# Reading a nanobody interface on a nucleotidyltransferase domain

The binder covers a surface where an aromatic-rich helix meets a strand with exposed backbone and nearby acidic side chains. The target is a polymerase beta nucleotidyltransferase domain-containing protein, possibly just one domain of it. Every structure and binding effect here is computed, and none is an experimental result.

Target sequence: MELEKLPKSIQDELNIAKEIILTAGAKEIYIFGSIARGDYSDNSDIDLAIIGLEKSKFFHVYGELLEKLRHDIDVIGLDYDNEFSTELKKSGTLIRVA

Starting nanobody: QVQLQESGGGLVQAGGSLRLSCATSTHTYSFRFMAWFRQAPGKEREFVAVLLIRNGLTDYANSVKNRFTISRDNAKNTVYLQMNSLKPEDTAVYYCAASQKRISFRESYSYDNWGQGTQVTVSS

Backbone model:
């Protein structure tokens, strides 16, 4: 619904990212940051938070995303349990997309 | 705009240890990557270690794996490189680098924020 209102370029990049991340074993994917706040343009960064991706798989996923996407993207393991992920869960706007 | 300052370099005997520090002028969570590179005389700058700030994950060059450890102290806006079991071939100027963007974090050309470097010399 809200995702369908995103620029086509962002929608296409999200679909690519979701496929890569889910294929690697992740269970949940969320958007955060400017897109989640509704403050975006065609070239906005894509900020993703994920649950269920093994840490050992992260660098492979990162490499595929870097190779295949044109937008600047951040991928955050919400269940990696550090200060950033804790604050993101507490204060961030998260919109589930997978 | 962002300032990075390395410290902790020096002269050490082979087998010894040093800890390098990289202090930042801004909160470390503003970066996605903070990394160490090194450059020996007449050689190109090479990747040593990286910390994925927001994920807490680390990666290392094969030549330093299991001897060097990158870590951080968020209260001090500082990233460290603990260097153990030092060898003469570790002799180099060590540079701290940082990026606020998605990049190829092993490639020095990808980073746009650099410190001035600190000399590490390992004698046999």
């Amino acid at each position: 619904m809200e995702l369908e209102k995103l620029p086509k370029s962002i929608q296409d990049e999200l679909n690519i990212a979701k496929e890569i991340i889910l294929t690697a074993g992740a269970k949940e994917i969320y958007i955060f940051g400017s897109i989640a706040r509704g403050d975006y343009s065609d070239n906005s960064d894509i900020d993703l938070a994920i649950i269920g991706l093994e840490k050992s798989k992260f660098f492979h996923v990162y490499g595929e995303l870097l190779e295949k996407l044109r937008h600047d993207i951040d991928v955050i393991g919400l269940d990696y349990d550090n200060e950033f992920s804790t604050e993101l869960k507490k204060s961030g706007t998260l919109i589930r997309v997978a | 705009q962002v300032q990075l300052q390395e410290s902790g370099g020096g002269l050490v005997q082979a087998g010894g240890s040093l800890r390098l520090s990289c202090a930042t002028s801004t909160h470390t969570y503003s970066f996605r990557f903070m990394a160490w590179f090194r450059q020996a005389p007449g050689k190109e700058r090479e990747f040593v270690a990286v910390l994925l700030i927001r994920n807490g994950l680390t990666d290392y060059a094969n030549s330093v794996k299991n001897r060097f450890t990158i870590s951080r102290d968020n209260a001090k806006n500082t990233v460290y490189l603990q260097m153990n079991s030092l060898k003469p071939e570790d002799t180099a100027v060590y540079y701290c680098a940082a990026s606020q963007k998605r990049i190829s974090f092993r490639e020095s050309y990808s980073y746009d924020n650099w410190g001035q470097g600190t000399q590490v010399t390992v004698s046999s």

Numbering runs sequentially along each chain rather than following an antibody scheme. Mutations always refer to the binder. Each candidate is built from, and compared with, the best design so far, called the incumbent.

## 1. Candidate with p.Tyr29Ser, p.Asn55Glu and p.Leu57Gln

This candidate comes out far behind the starting design in the prediction. Originally, Tyr29 in CDR1 rests against target Glu83 and Phe84. In CDR2, Asn55 hydrogen-bonds to the backbone of target Val75 and Gly77, while Leu57 covers target Phe58, Phe59 and Tyr80. The mutant cannot be placed reliably, so its contacts are unknown.

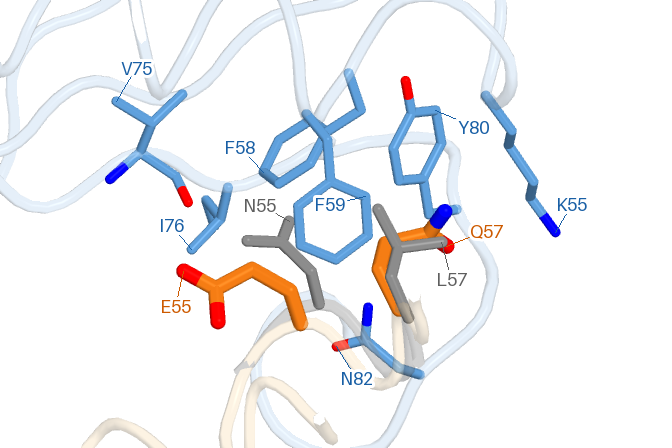
Mutations p.Asn55Glu and p.Leu57Gln near target Phe58, Phe59 and Tyr80, with old side chains gray, new ones orange and target residues blue. The close-ups each come from a single predicted structure, whose polar contacts are dashed; only those that persist from model to model count as bonds in the text.

## 2. Candidate with p.Tyr29Asp and p.Lys101Arg

The prediction is about level, and the incumbent stays. Asp29 trades ring packing for a negative charge beside target Glu83, and Arg101 in CDR3 finds no lasting partner. The contacts do not explain why the likely repulsion is tolerated.

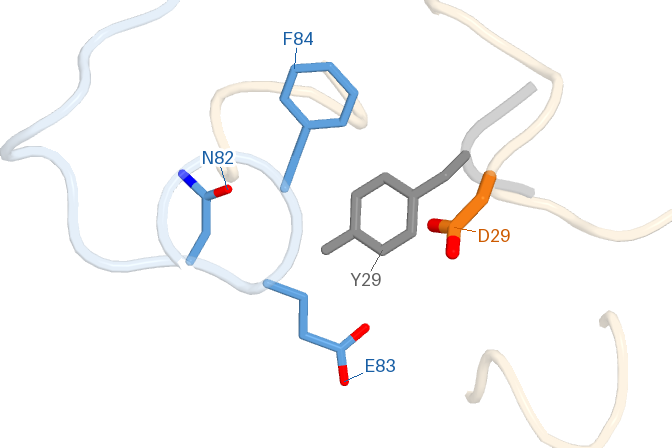
Mutation p.Tyr29Asp beside target Glu83 and Phe84.

## 3. Candidate with p.Tyr29His, p.Asn55Ile, p.Ser104Thr and p.Phe105Trp

These mutations land far behind in the prediction, with no dependable binding arrangement. Isoleucine cannot make Asn55's side-chain hydrogen bonds, and tryptophan may crowd the spot where Phe105 meets target Phe59 and Tyr62. Both explanations are guesses.

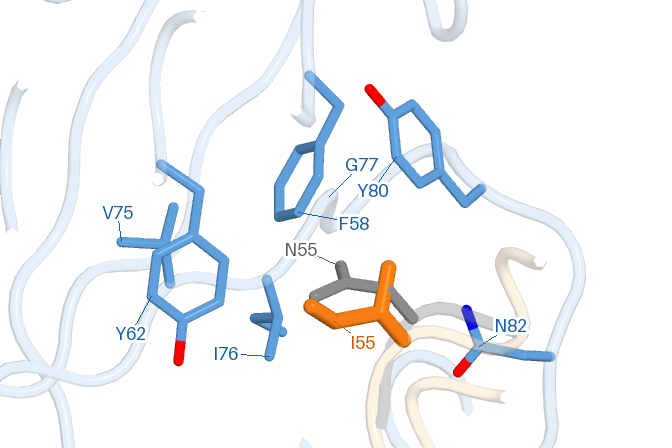
Mutation p.Asn55Ile near target Phe58, Val75 and Gly77.

## 4. Candidate with p.Ser104Arg and p.Tyr109Glu

This CDR3 pair comes out ahead in the prediction and is carried forward. Arg104 only grazes target Leu66, as serine did, and position 109 has no stable target contact either way. Binder Arg102 gains a salt bridge to target Asp72, so the benefit may be indirect.

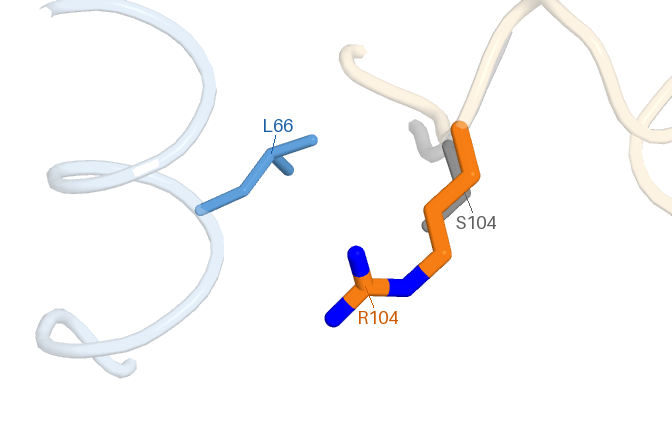
Mutation p.Ser104Arg beside target Leu66.

## 5. Candidate with p.Tyr29Trp, p.Phe33Trp, p.Leu57Ile and p.Arg102Lys

The prediction puts this set behind. Both tryptophans keep their predecessors' packing partners, but Ile57 loses target Lys55. Lys102 swings toward target Asp45, abandoning arginine's contacts with target Tyr62 and Leu66, and binder Phe105 also leaves Tyr62. Thinner coverage of the helix may be the cost.

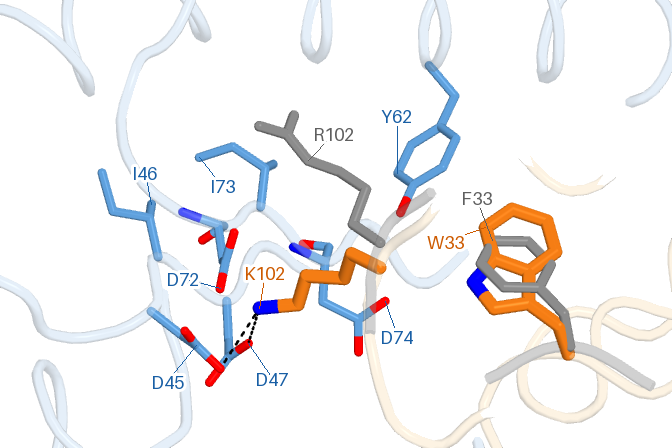
Mutations p.Arg102Lys and p.Phe33Trp near target Asp45, Tyr62 and Asp72.

## 6. Candidate with p.Asn55Glu, p.Lys101Arg and p.Arg102Ser

Here the candidate falls far behind in the prediction. Glu55 retains only target Tyr80, shedding asparagine's hydrogen bonds, and binder Tyr29 detaches. Arg101 takes over the salt bridge to target Asp72, and Ser102 hydrogen-bonds to target Tyr62 and Asp74, apparently without compensating.

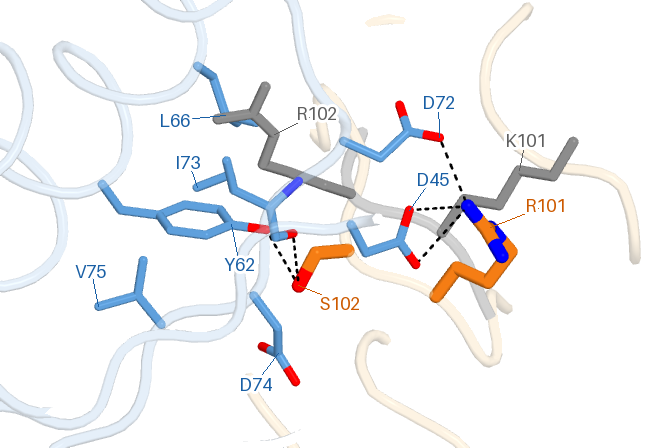
Mutations p.Arg102Ser and p.Lys101Arg near target Tyr62, Asp72 and Asp74.

## 7. Candidate with p.Tyr29Phe, p.Arg32Leu, p.Asn55Thr and p.Arg102Met

This combination finishes behind in the prediction. Phe29 preserves ring packing, but Leu32 forfeits salt bridges to target Asp45, Asp72 and Asp74. Thr55 and Met102 touch the target without their predecessors' hydrogen bonds. Despite new salt bridges elsewhere, these side chains probably leave polar groups on the strand poorly served.

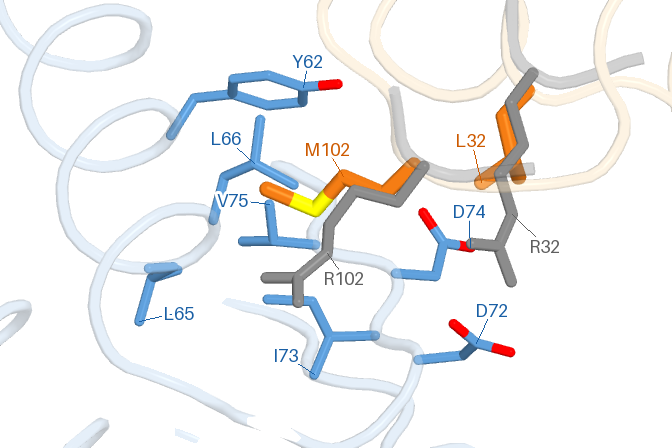
Mutations p.Arg102Met and p.Arg32Leu near target Tyr62, Leu66 and Asp74.

## 8. Candidate with p.Thr28Ile, p.Asn55Glu and p.Arg102Ser

The predicted result is far behind the incumbent. Position 28 stays out of contact. Glu55 lies against target Phe58 and Tyr80 without asparagine's hydrogen bonds, while Ser102 bonds to target Ile73 and Asp74 but loses the Asp72 salt bridge. Binder Tyr29 also leaves target Phe84, suggesting a broadly loosened interface.

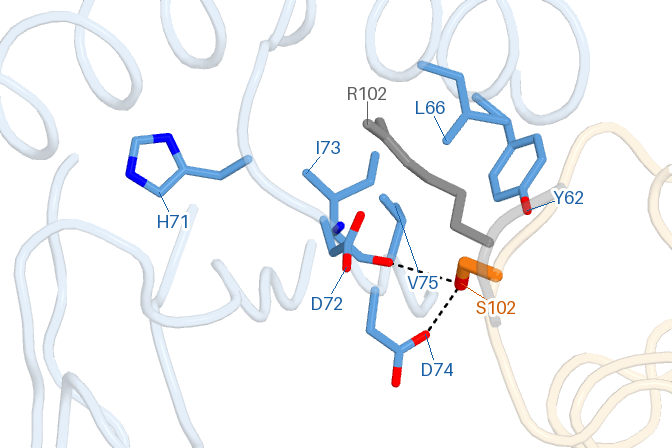
Mutation p.Arg102Ser near target Tyr62, Ile73 and Asp74.

## 9. Candidate with p.Arg54Val and p.Gly56Tyr

This CDR2 pair ends up far behind in the prediction, and its placement is uncertain. Valine cannot reproduce Arg54's salt bridge to target Asp74 and has less reach toward target Ile76 and Phe84. Replacing flexible Gly56 may also strain the loop.

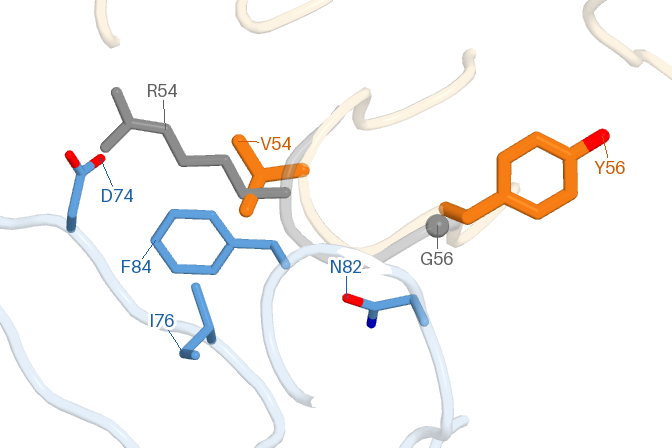
Mutations p.Arg54Val and p.Gly56Tyr near target Asp74, Asn82 and Phe84.

## 10. Candidate with p.Arg32His, p.Asn55Glu, p.Arg102Ser and p.Ile103Val

The prediction leaves this candidate far behind. His32 merely brushes target Asp74, Glu55 lacks asparagine's hydrogen bonds, and Val103 loses a backbone bond to target Tyr62. Ser102 bonds to that tyrosine, but removing both arginines strips salt bridges from the acidic patch, a plausible cost.

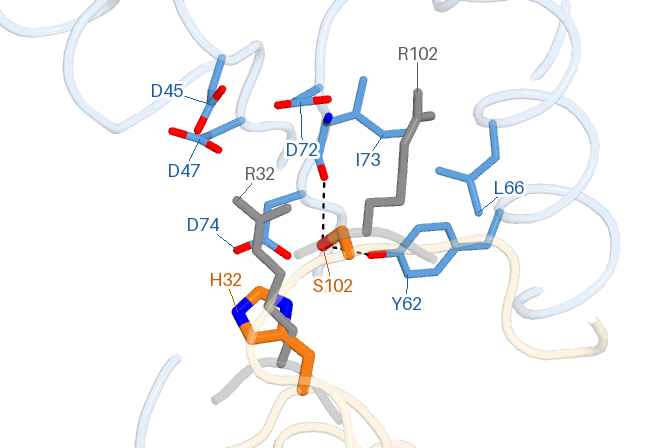
Mutations p.Arg102Ser and p.Arg32His near target Tyr62, Asp72 and Asp74.

## 11. Candidate with p.Asn55Phe and p.Ile103Trp

With these rings added, the design comes out far behind in the prediction. No trustworthy complex emerges. Phenylalanine cannot hydrogen-bond to the target backbone as Asn55 does, and tryptophan might disturb Ile103's backbone bond to target Tyr62.

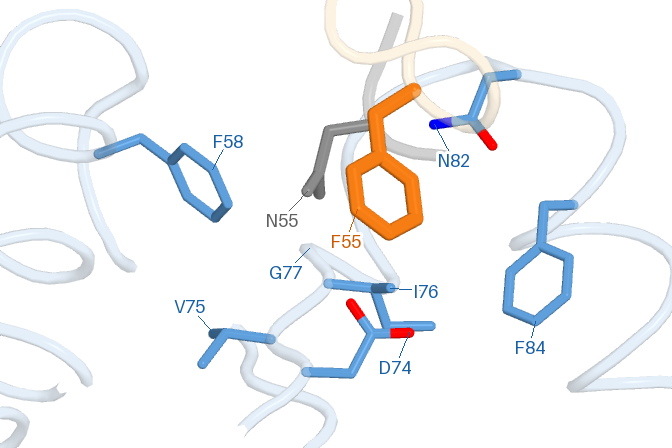
Mutation p.Asn55Phe near target Phe58, Val75 and Gly77.

## 12. Candidate with p.Thr58Ala, p.Lys101Arg and p.Arg102Ser

This set moves ahead in the prediction and becomes the incumbent. Ala58 and Arg101 hardly reach the target. Ser102 keeps target Tyr62 and bonds to the Ile73 backbone, but surrenders the Asp72 salt bridge, so the contacts do not explain the gain. Unlike earlier Ser102 candidates, this one retains binder Asn55.

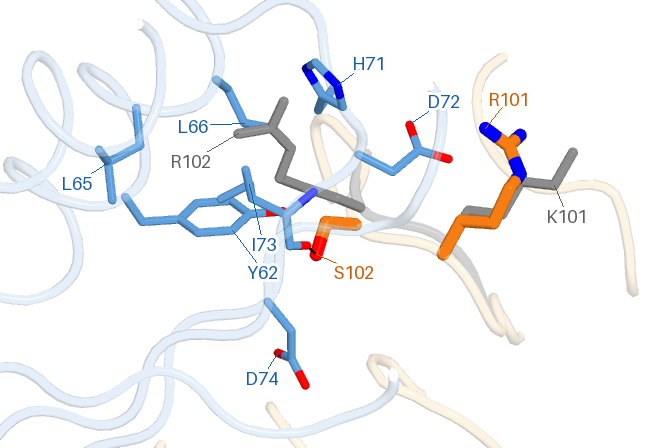
Mutations p.Arg102Ser and p.Lys101Arg near target Tyr62, Asp72 and Ile73.

## 13. Candidate with p.Leu57Phe, p.Arg101Lys and p.Phe105Tyr

The candidate slips behind in the prediction. Tyr105 keeps phenylalanine's partners and Lys101 gains a salt bridge to target Asp72. However, Phe57 loses target Phe59, while binder Arg54 and Asn55 lose target Asn82 and Tyr80, respectively. A rigid ring may fit this aromatic cluster less well than leucine.

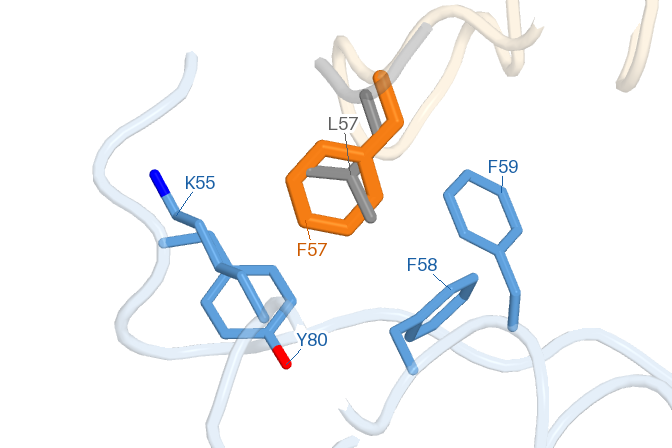
Mutation p.Leu57Phe among target Phe58, Phe59 and Tyr80.

## 14. Candidate with p.Leu52Phe, p.Gly56Gln and p.Ile103Val

These mutations come out behind in the prediction. Phe52 adds contact with target Tyr62, Gln56 leans on target Asn82, and Val103 keeps its backbone bond. Binder Asn55 loses its own backbone bond to Asn82, so the extra bulk may displace CDR2.

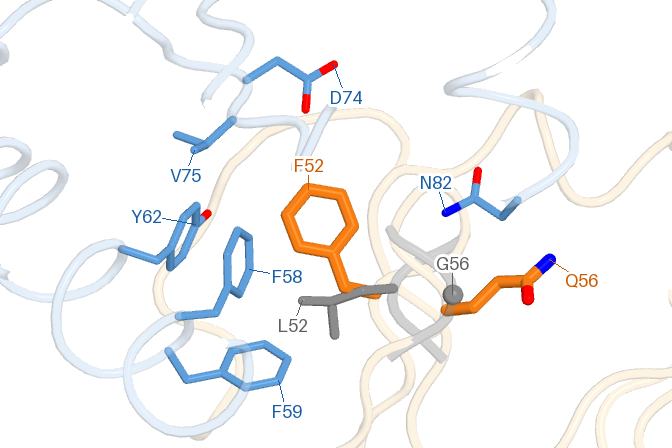
Mutations p.Leu52Phe and p.Gly56Gln near target Phe58, Tyr62 and Asn82.

## 15. Candidate with p.Arg32His and p.Asn55Glu

The prediction places this pair behind. His32 replaces salt bridges with hydrogen bonds to target Tyr62 and Asp74. Glu55 bonds to target Gly77 and Asn82 but loses Phe58 and Val75, and binder Tyr29 loses its packing. The new bonds apparently fall short of repaying those losses.

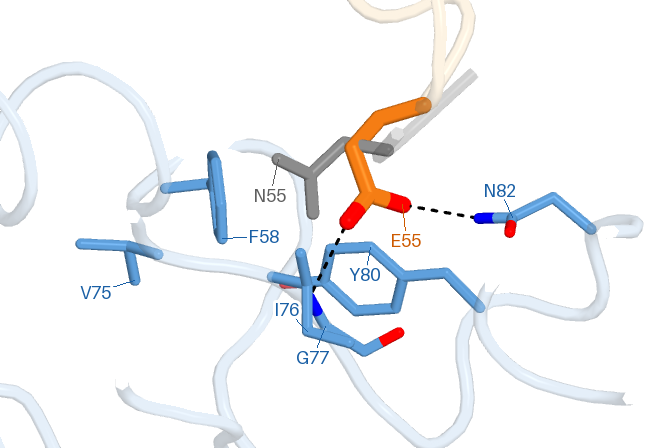
Mutation p.Asn55Glu near target Phe58, Gly77 and Asn82.

## 16. Candidate with p.Tyr29Asp, p.Phe33Leu, p.Asn55Lys and p.Arg104Lys

This design drops far behind in the prediction. The binder's new Lys55 and Lys104 gain salt bridges to target Asp74 and Glu67, respectively. Yet Leu33 loses target Tyr62, Asp29 brings like charge near target Glu83, and neighboring packing recedes. Added ion pairs seem a poor substitute for close fit.

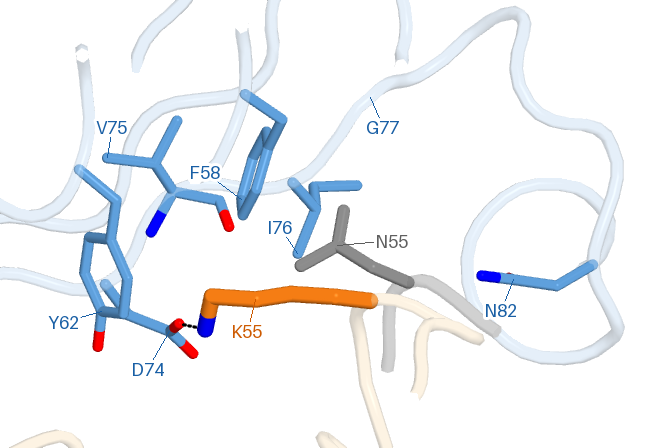
Mutation p.Asn55Lys near target Phe58, Asp74 and Val75.

## 17. Candidate with p.Thr28Ile, p.Tyr29Ser, p.Arg32His and p.Asn55Gln

Once modelled, this set comes out far behind. Neither Ile28 nor Ser29 holds the target, and His32 touches target Asp74 without arginine's salt bridges. Gln55 bonds to target Asp74 and Val75 but releases Gly77, Tyr80 and Asn82, possibly unseating that edge of the interface.

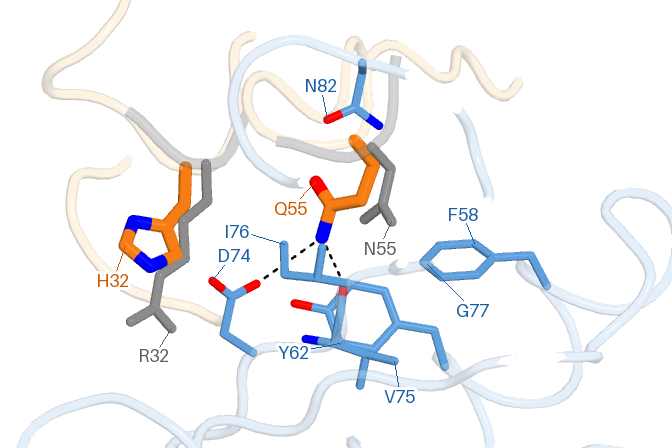
Mutations p.Asn55Gln and p.Arg32His near target Asp74, Val75 and Gly77.

## 18. Candidate with p.Arg32His, p.Met34Val, p.Leu52Asp and p.Asn55Glu

The prediction puts this candidate ahead, making it the incumbent. His32 and Glu55 form the hydrogen bonds seen in candidate 15, but Glu55 now also keeps target Phe58, which position 52 vacates. Val34 makes no lasting target contact. Only p.Met34Val and p.Leu52Asp separate the two candidates, so one or both account for the reversal, perhaps by letting CDR2 settle differently.

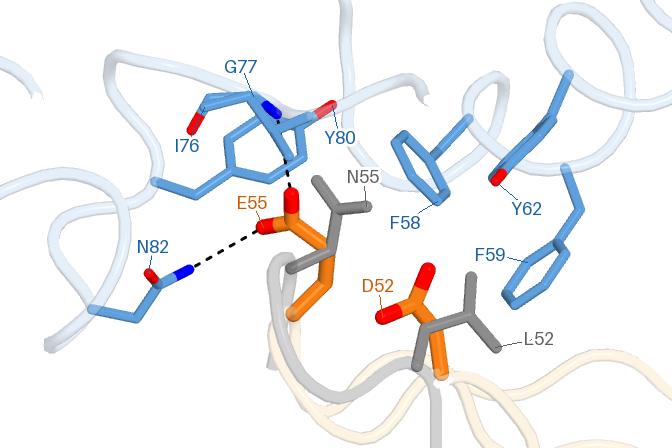
Mutations p.Asn55Glu and p.Leu52Asp near target Phe58, Phe59 and Gly77.

## 19. Candidate with p.Phe33Asp, p.Arg54His, p.Ser102Arg and p.Arg104Asp

This combination falls far behind in the prediction. Asp33 still touches target Tyr62, and Arg102 gains a salt bridge to target Asp74 as His54 loses one. Asp104 gives up arginine's hold on target Leu66, and binder Phe105 loses target Gly63 and Leu66, suggesting that CDR3 lifts from the helix.

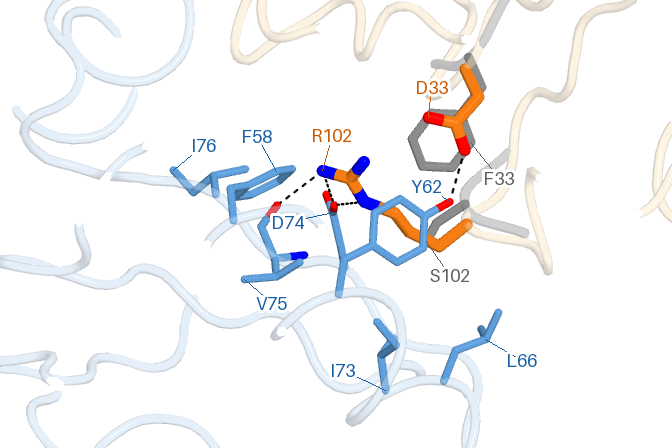
Mutations p.Ser102Arg and p.Phe33Asp near target Tyr62 and Asp74.

## What the predictions favor

Candidate 18 is the best overall, far ahead of the start in the prediction and with a confidently modelled interface. It carries the mutations of candidates 4, 12 and 18.

Final nanobody: QVQLQESGGGLVQAGGSLRLSCATSTHTYSFHFVAWFRQAPGKEREFVAVLDIREGLADYANSVKNRFTISRDNAKNTVYLQMNSLKPEDTAVYYCAASQRSIRFRESESYDNWGQGTQVTVSS

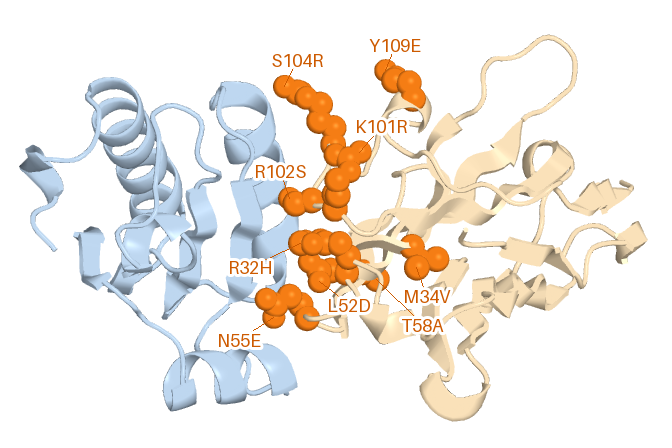
The final complex, with the target pale blue, the binder pale orange and side chains that differ from the start as orange spheres.

On the helix, the predictions favor hydrophobic cover: binder Leu57 against target Phe58, Phe59 and Tyr80, with binder Phe33 and Phe105 against target Tyr62. Binder Arg104 adds a hydrogen bond to the backbone of target Leu66.

Along the strand, they favor well-placed polar groups. Binder Arg54 pairs with target Asp74, while binder His32 and Ser102 hydrogen-bond to target Tyr62 and to Asp74 and Ile73, respectively. Binder position 55 suits a side chain that bonds to the backbone of target Gly77 while touching Phe58 and Tyr80: asparagine, or glutamate when accompanied by Val34 and Asp52.

Designs fare worse in the predictions when they replace Arg54, Gly56, Leu57 or Phe33, or put hydrophobic or positive side chains at binder position 55. Because every candidate changes several residues together, these are cautions about combinations rather than verdicts on single mutations.